Student: How does an antibody grip a patch where lysines and glutamates sit beside aromatic rings and a loop's backbone? That is the problem at this site on Hfq, a bacterial RNA-binding protein.

The target sequence is: MAKSQINVQDQFLNKVRKEKIWVNVQLTTGKELEGYITSFDNFSLILKSSTDQLIYKHAISCISPYDKTGKFQTFEEKPGT

The starting Fv, with heavy chain (HC) and light chain (LC), is: VH: QVQLQQWGAGLLKPSETLSLTCAVYGGSDGMKIDSWIRQPPGKGLEWIGEIISGEKEHYNPSLKSRVTISVDTSKNQFSLKLSSVTAADTAVYYCARTTRRGNKVLSNNWGQGTLVTVSS VL: DVVMTQSPLSLPVTPGEPASISCRSSQSLLSSSGYNGLDWYLQKPGQSPQLLIYLASNRASGVPDRFSGSGSGTDFTLKISRVEAEDVGVYYCMQIYEYPDTFGQGTKVEIK

The two are predicted to dock like this:
Amino acid sequence: MAKSQINVQDQFLNKVRKEKIWVNVQLTTGKELEGYITSFDNFSLILKSSTDQLIYKHAISCISPYDKTGKFQTFEEKPGT
Amino acid sequence: QVQLQQWGAGLLKPSETLSLTCAVYGGSDGMKIDSWIRQPPGKGLEWIGEIISGEKEHYNPSLKSRVTISVDTSKNQFSLKLSSVTAADTAVYYCARTTRRGNKVLSNNWGQGTLVTVSS
Amino acid sequence: DVVMTQSPLSLPVTPGEPASISCRSSQSLLSSSGYNGLDWYLQKPGQSPQLLIYLASNRASGVPDRFSGSGSGTDFTLKISRVEAEDVGVYYCMQIYEYPDTFGQGTKVEIK
């Protein structure tokens, strides 16, 4: 049946991973962790700072990239490319 | 308390490579922005570039082809190389570290500065 | 590059009086997150720059409350409510909104 739709989670996670963007991960408890996302699968991600932490996706409330310009976009197309 | 100490050769001939090192003592957890800034004698400040937590580099386009910033995480040091110098590169060079958590600056500290003179 | 223009370039002050420095950018520094990418630095004579205000209005740790920053978009102001002798030096605004980071030309504050 229908399966395919844009996976915004994977697009976002791949973009911050590939571009080495520092992120803030807010947990559902309100605790905040920061680092780089180095890998992820369907259930979890690895957040690296001084050490690695495994974070289960179901415990995450939001992920916010460090965004100096405020122009971060998951689905952007660069002009002239 | 965070302190930065910088060193490197202060007198260069044209075409040589400027090489400076900055050591960071102390500090806290957070996103680290390690930067180099220069100031020609009697003039204003110019941003050279930065490296974010040892991973993501950004350079002033005016210097991009000649500049490299690198990190030695084990020594808590970062360095600047600027190749093919000319008299226009004569300046006091500063290293700086800003540590952030979210939008809050936890600390911002600068090295003592190194005068680099490029002979004519 | 974003051009940062400071005024005045020279500001003689009398101790105990207020002082105000203006910084204008060639484009808006206001991010979609509601923050302005504008910092203020003081370089005292013979010293390295030190951060006073970050993101337009936040005082850095250890900075006296007589220093305040305001403004949004393209127009920013640093105020010193009562100038002290230790406040002399060159004040720089710096935008961190768009690479490369750029500084204003500096405002020299001195006791008259």

Tutor: Numbering runs sequentially along each chain, and residues without an HC or LC label belong to Hfq. All structures and binding effects here are computed, and only experiments could confirm them. Each variant is compared with the parent sequence, the best design so far.

Student: What happens with HC K56F, LC S31I and LC E98L?

Tutor: Predicted binding is reduced, and the variant cannot be placed reliably. HC Lys56 and LC Ser31 only graze Hfq in the parent, but LC Glu98 in CDR3 forms a salt bridge with Lys71. Leucine cannot do that, which may contribute.

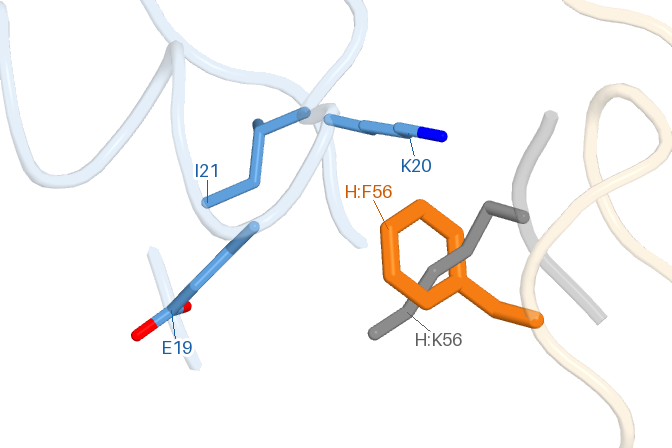
HC K56F near Glu19, Lys20 and Ile21, with the old side chain gray, the new one orange and target residues blue. In every panel, a dashed line is a polar contact in that particular model; a bond that most other predictions lack is treated as absent in the text.

Student: What about HC G30A, I33R and R101H with LC I96V?

Tutor: This underperforms in silico, again with an uncertain binding geometry. The three HC positions start with marginal contacts, while LC Ile96 rests against Lys68. Valine offers less hydrocarbon surface, but no swap can be singled out.

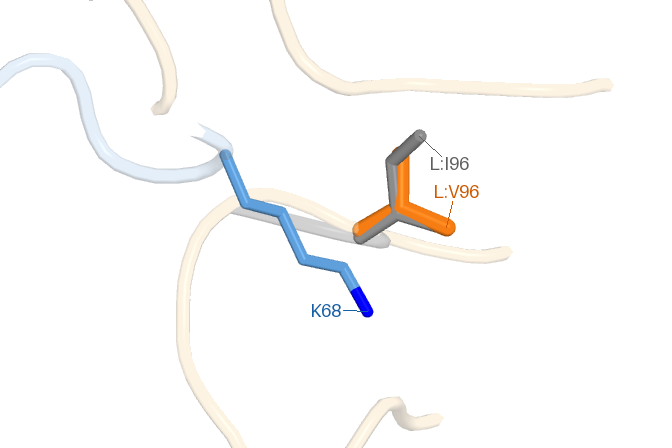
LC I96V beside Lys68, with the variant overlaid on the parent's pose.

Student: And HC I33R, E50R, S53T and E55Q?

Tutor: They are predicted to be very harmful, leaving no dependable model of the complex. In the parent's CDR2, HC Glu50 pairs with Lys68 and HC Glu55 with Lys20. Removing both acids while adding two arginines probably suits these lysines poorly.

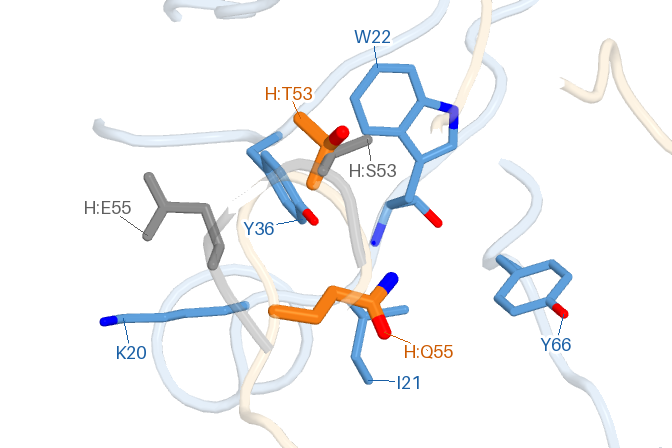
HC E55Q and S53T near Lys20, Trp22 and Tyr36, overlaid on the parent's pose.

Student: How do HC G102K, LC S32H and LC S33N fare?

Tutor: Predicted binding is improved, so this becomes the parent sequence. In CDR3, HC Gly102 offers just a backbone hydrogen bond to Glu34. Lysine instead pairs with Glu32, lies against Asn24 and Tyr66, and hydrogen-bonds to Tyr66 through its own backbone. That reach plausibly helps, though the swaps come together. LC position 32 loses its hydrogen bond to Gly70, which both new LC residues merely brush.

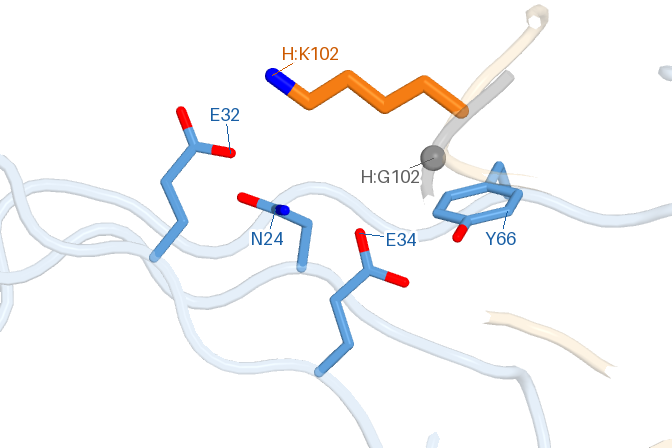
HC G102K among Asn24, Glu32, Glu34 and Tyr66.

Student: What do HC S53A and E55N do alongside LC N33L and D101F?

Tutor: They are expected to reduce affinity sharply. HC Ala53 still meets Trp22 and Tyr36, but HC Asn55 and LC Phe101 only touch Lys20 and Lys68, where the acids made salt bridges. Touching a lysine seems a poor substitute for balancing its charge.

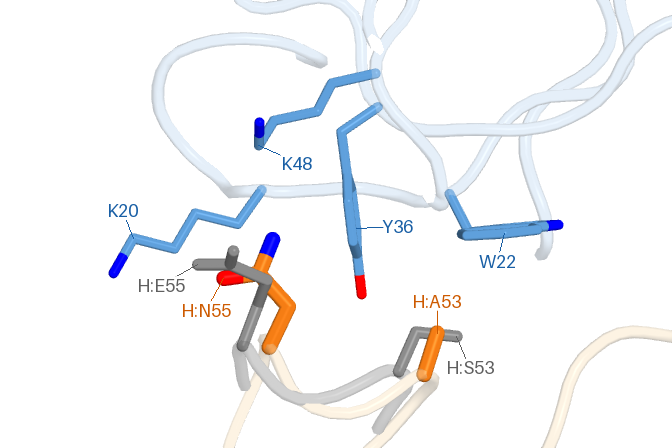
HC E55N and S53A near Lys20, Trp22, Tyr36 and Lys48.

Student: Suppose we make HC K102G with LC H32S, I96T and Y97F?

Tutor: The variant underperforms in silico. The two reversions restore the original hydrogen bonds but surrender the Glu32 salt bridge. LC Thr96 hydrogen-bonds to Lys68 where isoleucine made nonpolar contact, and LC position 97 shifts from Lys71 to Thr69. The added hydrogen bonds apparently do not compensate.

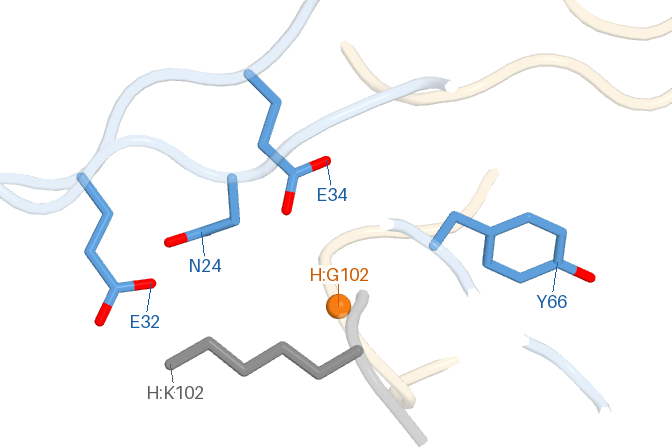
HC K102G with Asn24, Glu32, Glu34 and Tyr66.

Student: And HC K102N alone?

Tutor: It is predicted to be harmful. Shorter and uncharged, asparagine keeps none of the lysine's steady contacts with Asn24, Glu32 and Tyr66, which likely explains the loss in this parent.

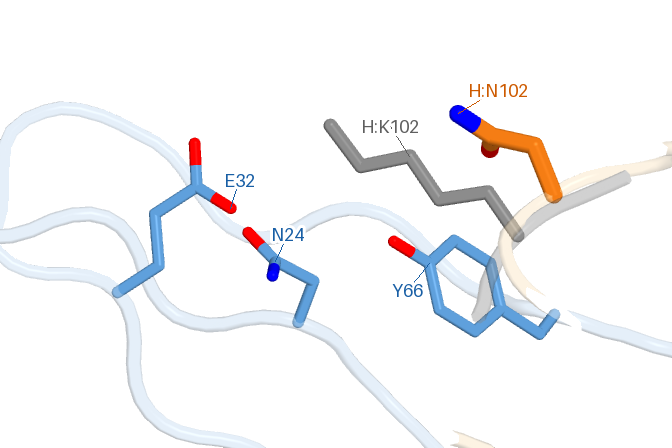
HC K102N near Asn24, Glu32 and Tyr66.

Student: What of HC E50D and S53N with LC S31L and Y97F?

Tutor: Predicted binding is greatly reduced. HC Asp50 keeps the Lys68 salt bridge but loses glutamate's snug fit, while HC Asn53 retains the aromatic contacts. LC positions 31 and 97 loosen their hold on the loop, and LC Glu98 loses its bridge to Lys71. Several small disruptions may add up.

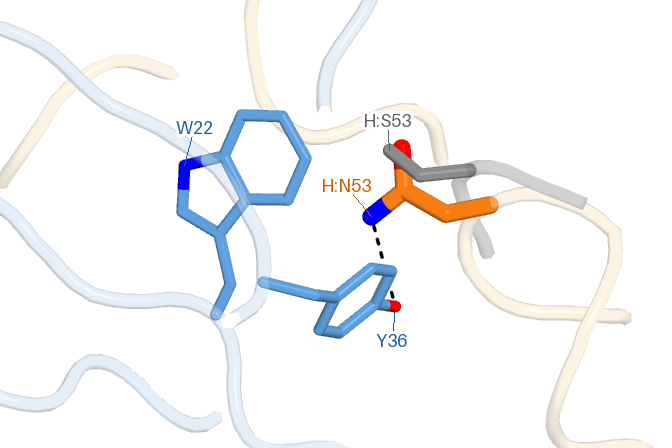
HC S53N beside Trp22 and Tyr36.

Student: How about HC K56A, K102N and L106E with LC S31G?

Tutor: This outperforms in silico and becomes the parent sequence. HC position 56 trades a hydrogen bond to Glu19's backbone for contact with Lys20, and HC Asn102 keeps only Tyr66. HC position 106 has no steady contact either way. LC Gly31 eases off Gly70, while LC His32 gains a backbone hydrogen bond there. Since HC K102N alone is unfavorable, the other swaps presumably offset it or change its setting, perhaps through less positive charge or a more pliable LC CDR1.

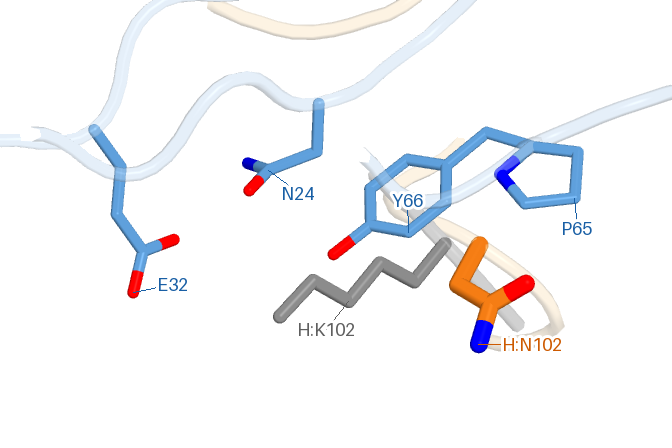
HC K102N with Asn24, Glu32, Pro65 and Tyr66.

Student: What does LC E98H do?

Tutor: Expected affinity falls steeply. The Lys71 salt bridge becomes a hydrogen bond, and neighboring LC Tyr99 loses contact with Lys68. As this is a lone swap, it suggests that the negative charge matters.

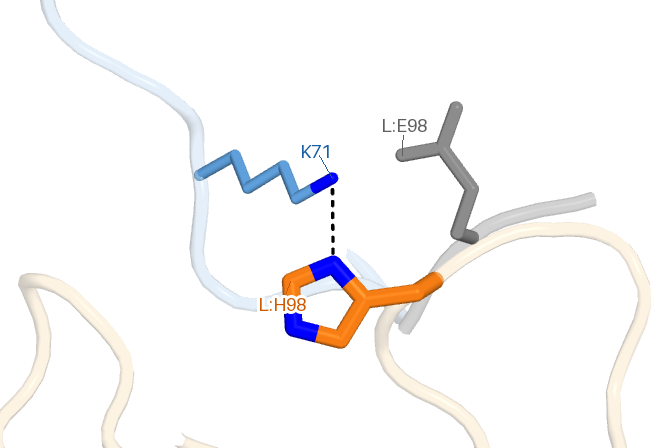
LC E98H beside Lys71.

Student: And HC I52M, in CDR2?

Tutor: It is predicted to be strongly harmful. Methionine keeps the Tyr36 backbone hydrogen bond and the Lys68 contact, and even adds Tyr66. However, HC Ile33 and HC Glu50 no longer nestle against Lys68, and HC Glu55 loses a salt bridge to Lys48. Isoleucine's branched shape may help seat its neighbors.

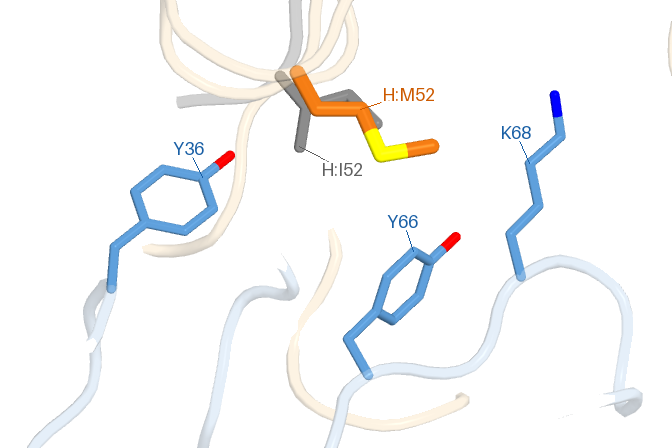
HC I52M among Tyr36, Tyr66 and Lys68.

Student: What follows from HC I52V, A56L and R100N with LC E98M?

Tutor: The variant underperforms badly in silico, and its placement is unreliable. In the parent, HC Ile52 and HC Arg100 both meet Lys68, the arginine also bonding to its backbone. Shortening both while removing the acid facing Lys71 could undermine both lysine sites.

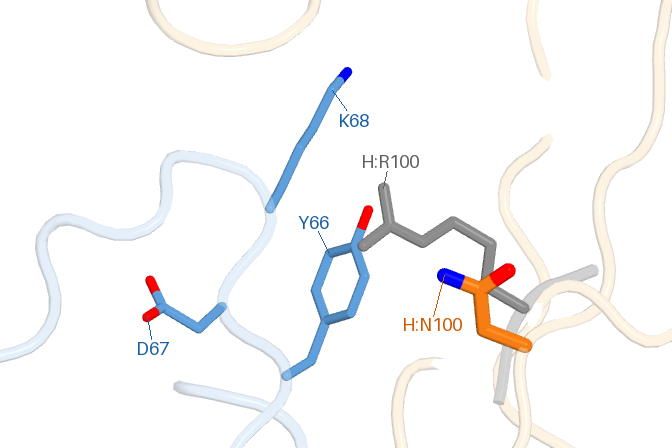
HC R100N near Tyr66, Asp67 and Lys68.

Student: What about LC H32A, in CDR1?

Tutor: It is predicted to be harmless, with essentially no change, so the parent stays. Alanine loses the Lys71 contact but keeps Gln73 and the backbone hydrogen bond to Gly70, which LC Asn33 now also engages. The ring seems dispensable.

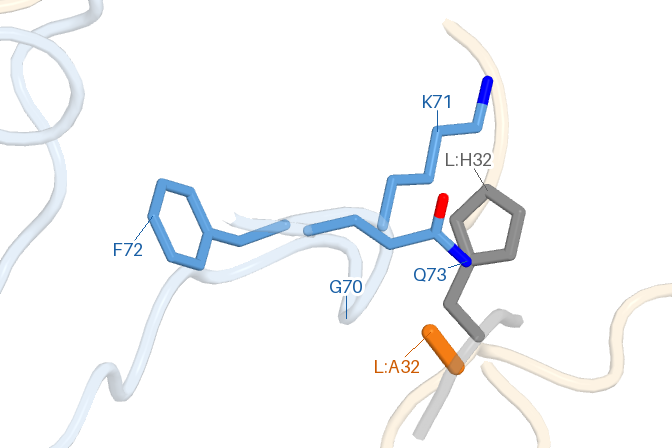
LC H32A beside Gly70, Lys71, Phe72 and Gln73.

Student: And HC K32L, in CDR1?

Tutor: This swap is expected to enhance affinity and is carried forward. Neither residue steadily touches Hfq, so direct contacts do not explain it. HC Asn102 gains a hydrogen bond to Glu32 and HC Asn103 meets Tyr66, hinting at an indirect effect on CDR3.

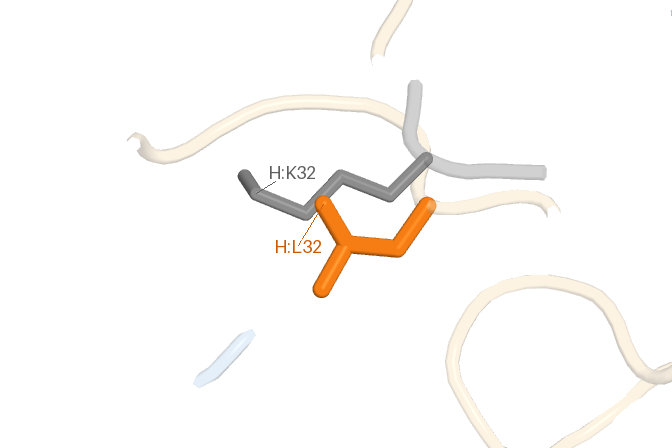
HC K32L, with no target residue close enough to be drawn.

Student: How does HC M31W fare with LC H32Q, Y97N and Y99Q?

Tutor: Predicted binding is much reduced, with no trustworthy arrangement of the complex. HC Met31 touches Trp22 and Lys68 in the parent, and the two LC tyrosines cover Lys68, Thr69 and Lys71. Tryptophan may crowd the site, and amides may cover that loop less well than rings.

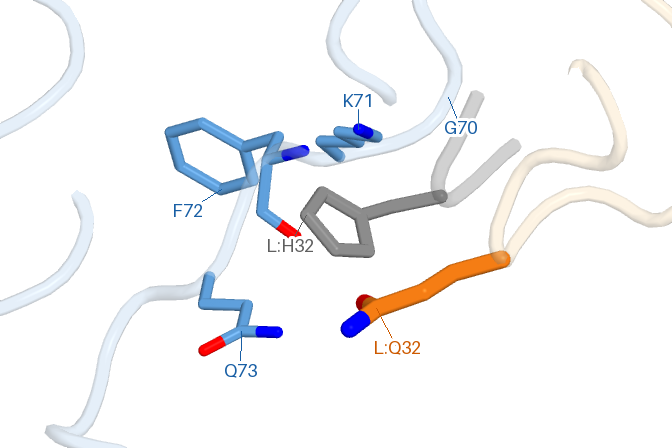
LC H32Q near Gly70, Lys71, Phe72 and Gln73.

Student: What about HC N102H with LC G31L and I96F?

Tutor: The set is predicted to be very harmful. HC His102 adds a hydrogen bond to Glu34, LC Leu31 reaches Thr69, and LC Phe96 still meets Lys68. Yet HC Met31 loses its Lys68 contact and HC Arg100 its bond to that backbone, so the extra bulk may displace useful neighbors.

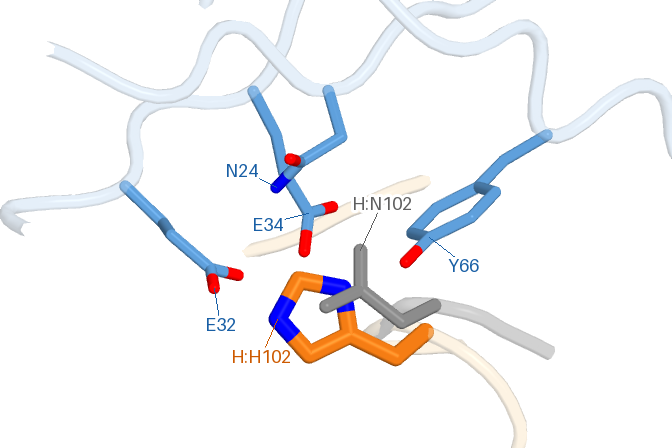
HC N102H among Asn24, Glu32, Glu34 and Tyr66.

Student: And HC I33M, S53D and A56T with LC I96L?

Tutor: Expected affinity drops markedly. HC position 53 leaves Trp22 to hydrogen-bond with Tyr36, and HC position 56 stays peripheral. HC Met33 and LC Leu96 still touch Lys68, but HC Met31, Glu50 and Ile52 no longer fit closely against it. Similar hydrophobicity may not be enough there.

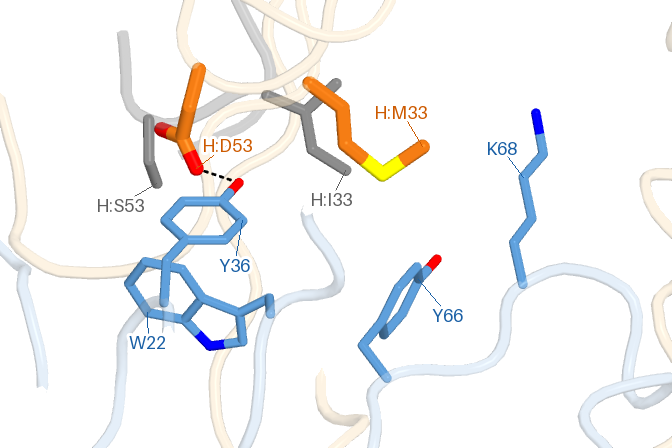
HC S53D and I33M near Trp22, Tyr36, Tyr66 and Lys68.

Student: What happens with HC E50Y?

Tutor: It underperforms by a wide margin in silico. A hydrogen bond replaces the Lys68 salt bridge, and HC Met31, Ile33 and Ile52 lose contact with that lysine. Lost charge and added bulk probably both contribute.

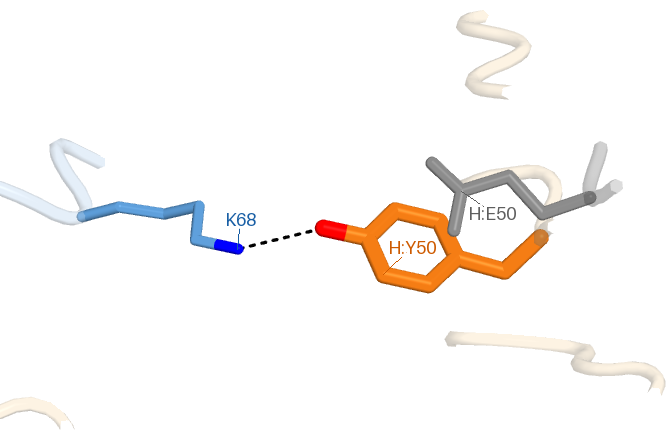
HC E50Y beside Lys68.

Student: Which design comes out best overall?

Tutor: The one completed by HC K32L, with a confidently modelled interface and far better predicted binding than the start. It also carries HC K56A, G102N and L106E, and LC S31G, S32H and S33N.

Its sequence is: VH: QVQLQQWGAGLLKPSETLSLTCAVYGGSDGMLIDSWIRQPPGKGLEWIGEIISGEAEHYNPSLKSRVTISVDTSKNQFSLKLSSVTAADTAVYYCARTTRRNNKVESNNWGQGTLVTVSS VL: DVVMTQSPLSLPVTPGEPASISCRSSQSLLGHNGYNGLDWYLQKPGQSPQLLIYLASNRASGVPDRFSGSGSGTDFTLKISRVEAEDVGVYYCMQIYEYPDTFGQGTKVEIK

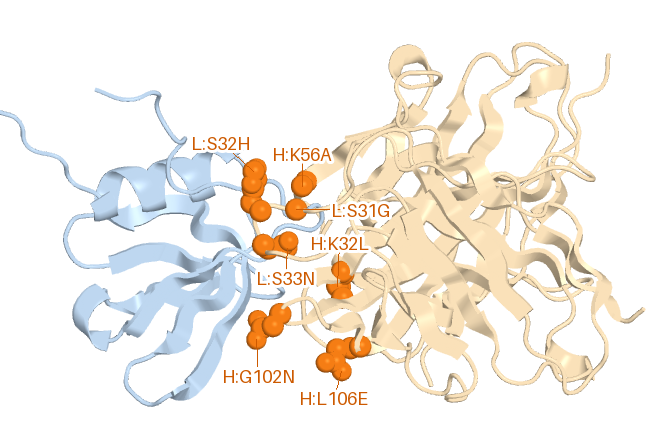
The final complex, with Hfq pale blue, the binder pale orange and side chains that differ from the start as orange spheres.

Student: So what does this target want from a binder?

Tutor: The predictions favor enclosing Lys68 with two acids, HC Glu50 and LC Asp101, and a close-fitting wall of HC Met31, Ile33 and Ile52 with LC Ile96 and Tyr99. Lys71 is best served by an acid at LC position 98, with LC Tyr97 alongside. The single swaps support HC Glu50, HC Ile52 and LC Glu98 most directly.

Around that core, the favored design holds the backbones of Tyr36, Lys68 and Gly70 through HC Ile52, HC Arg100 and LC His32, whose ring appears optional. It places small HC Ser53 against Trp22, pairs HC Arg101 with Glu34, and offers Glu32 a polar partner at HC position 102, where the best choice depends on context. Leucine is preferred to lysine at HC position 32. Avoid neutralizing the acids that face lysines or reshaping the wall around Lys68, even when a swap adds contacts of its own.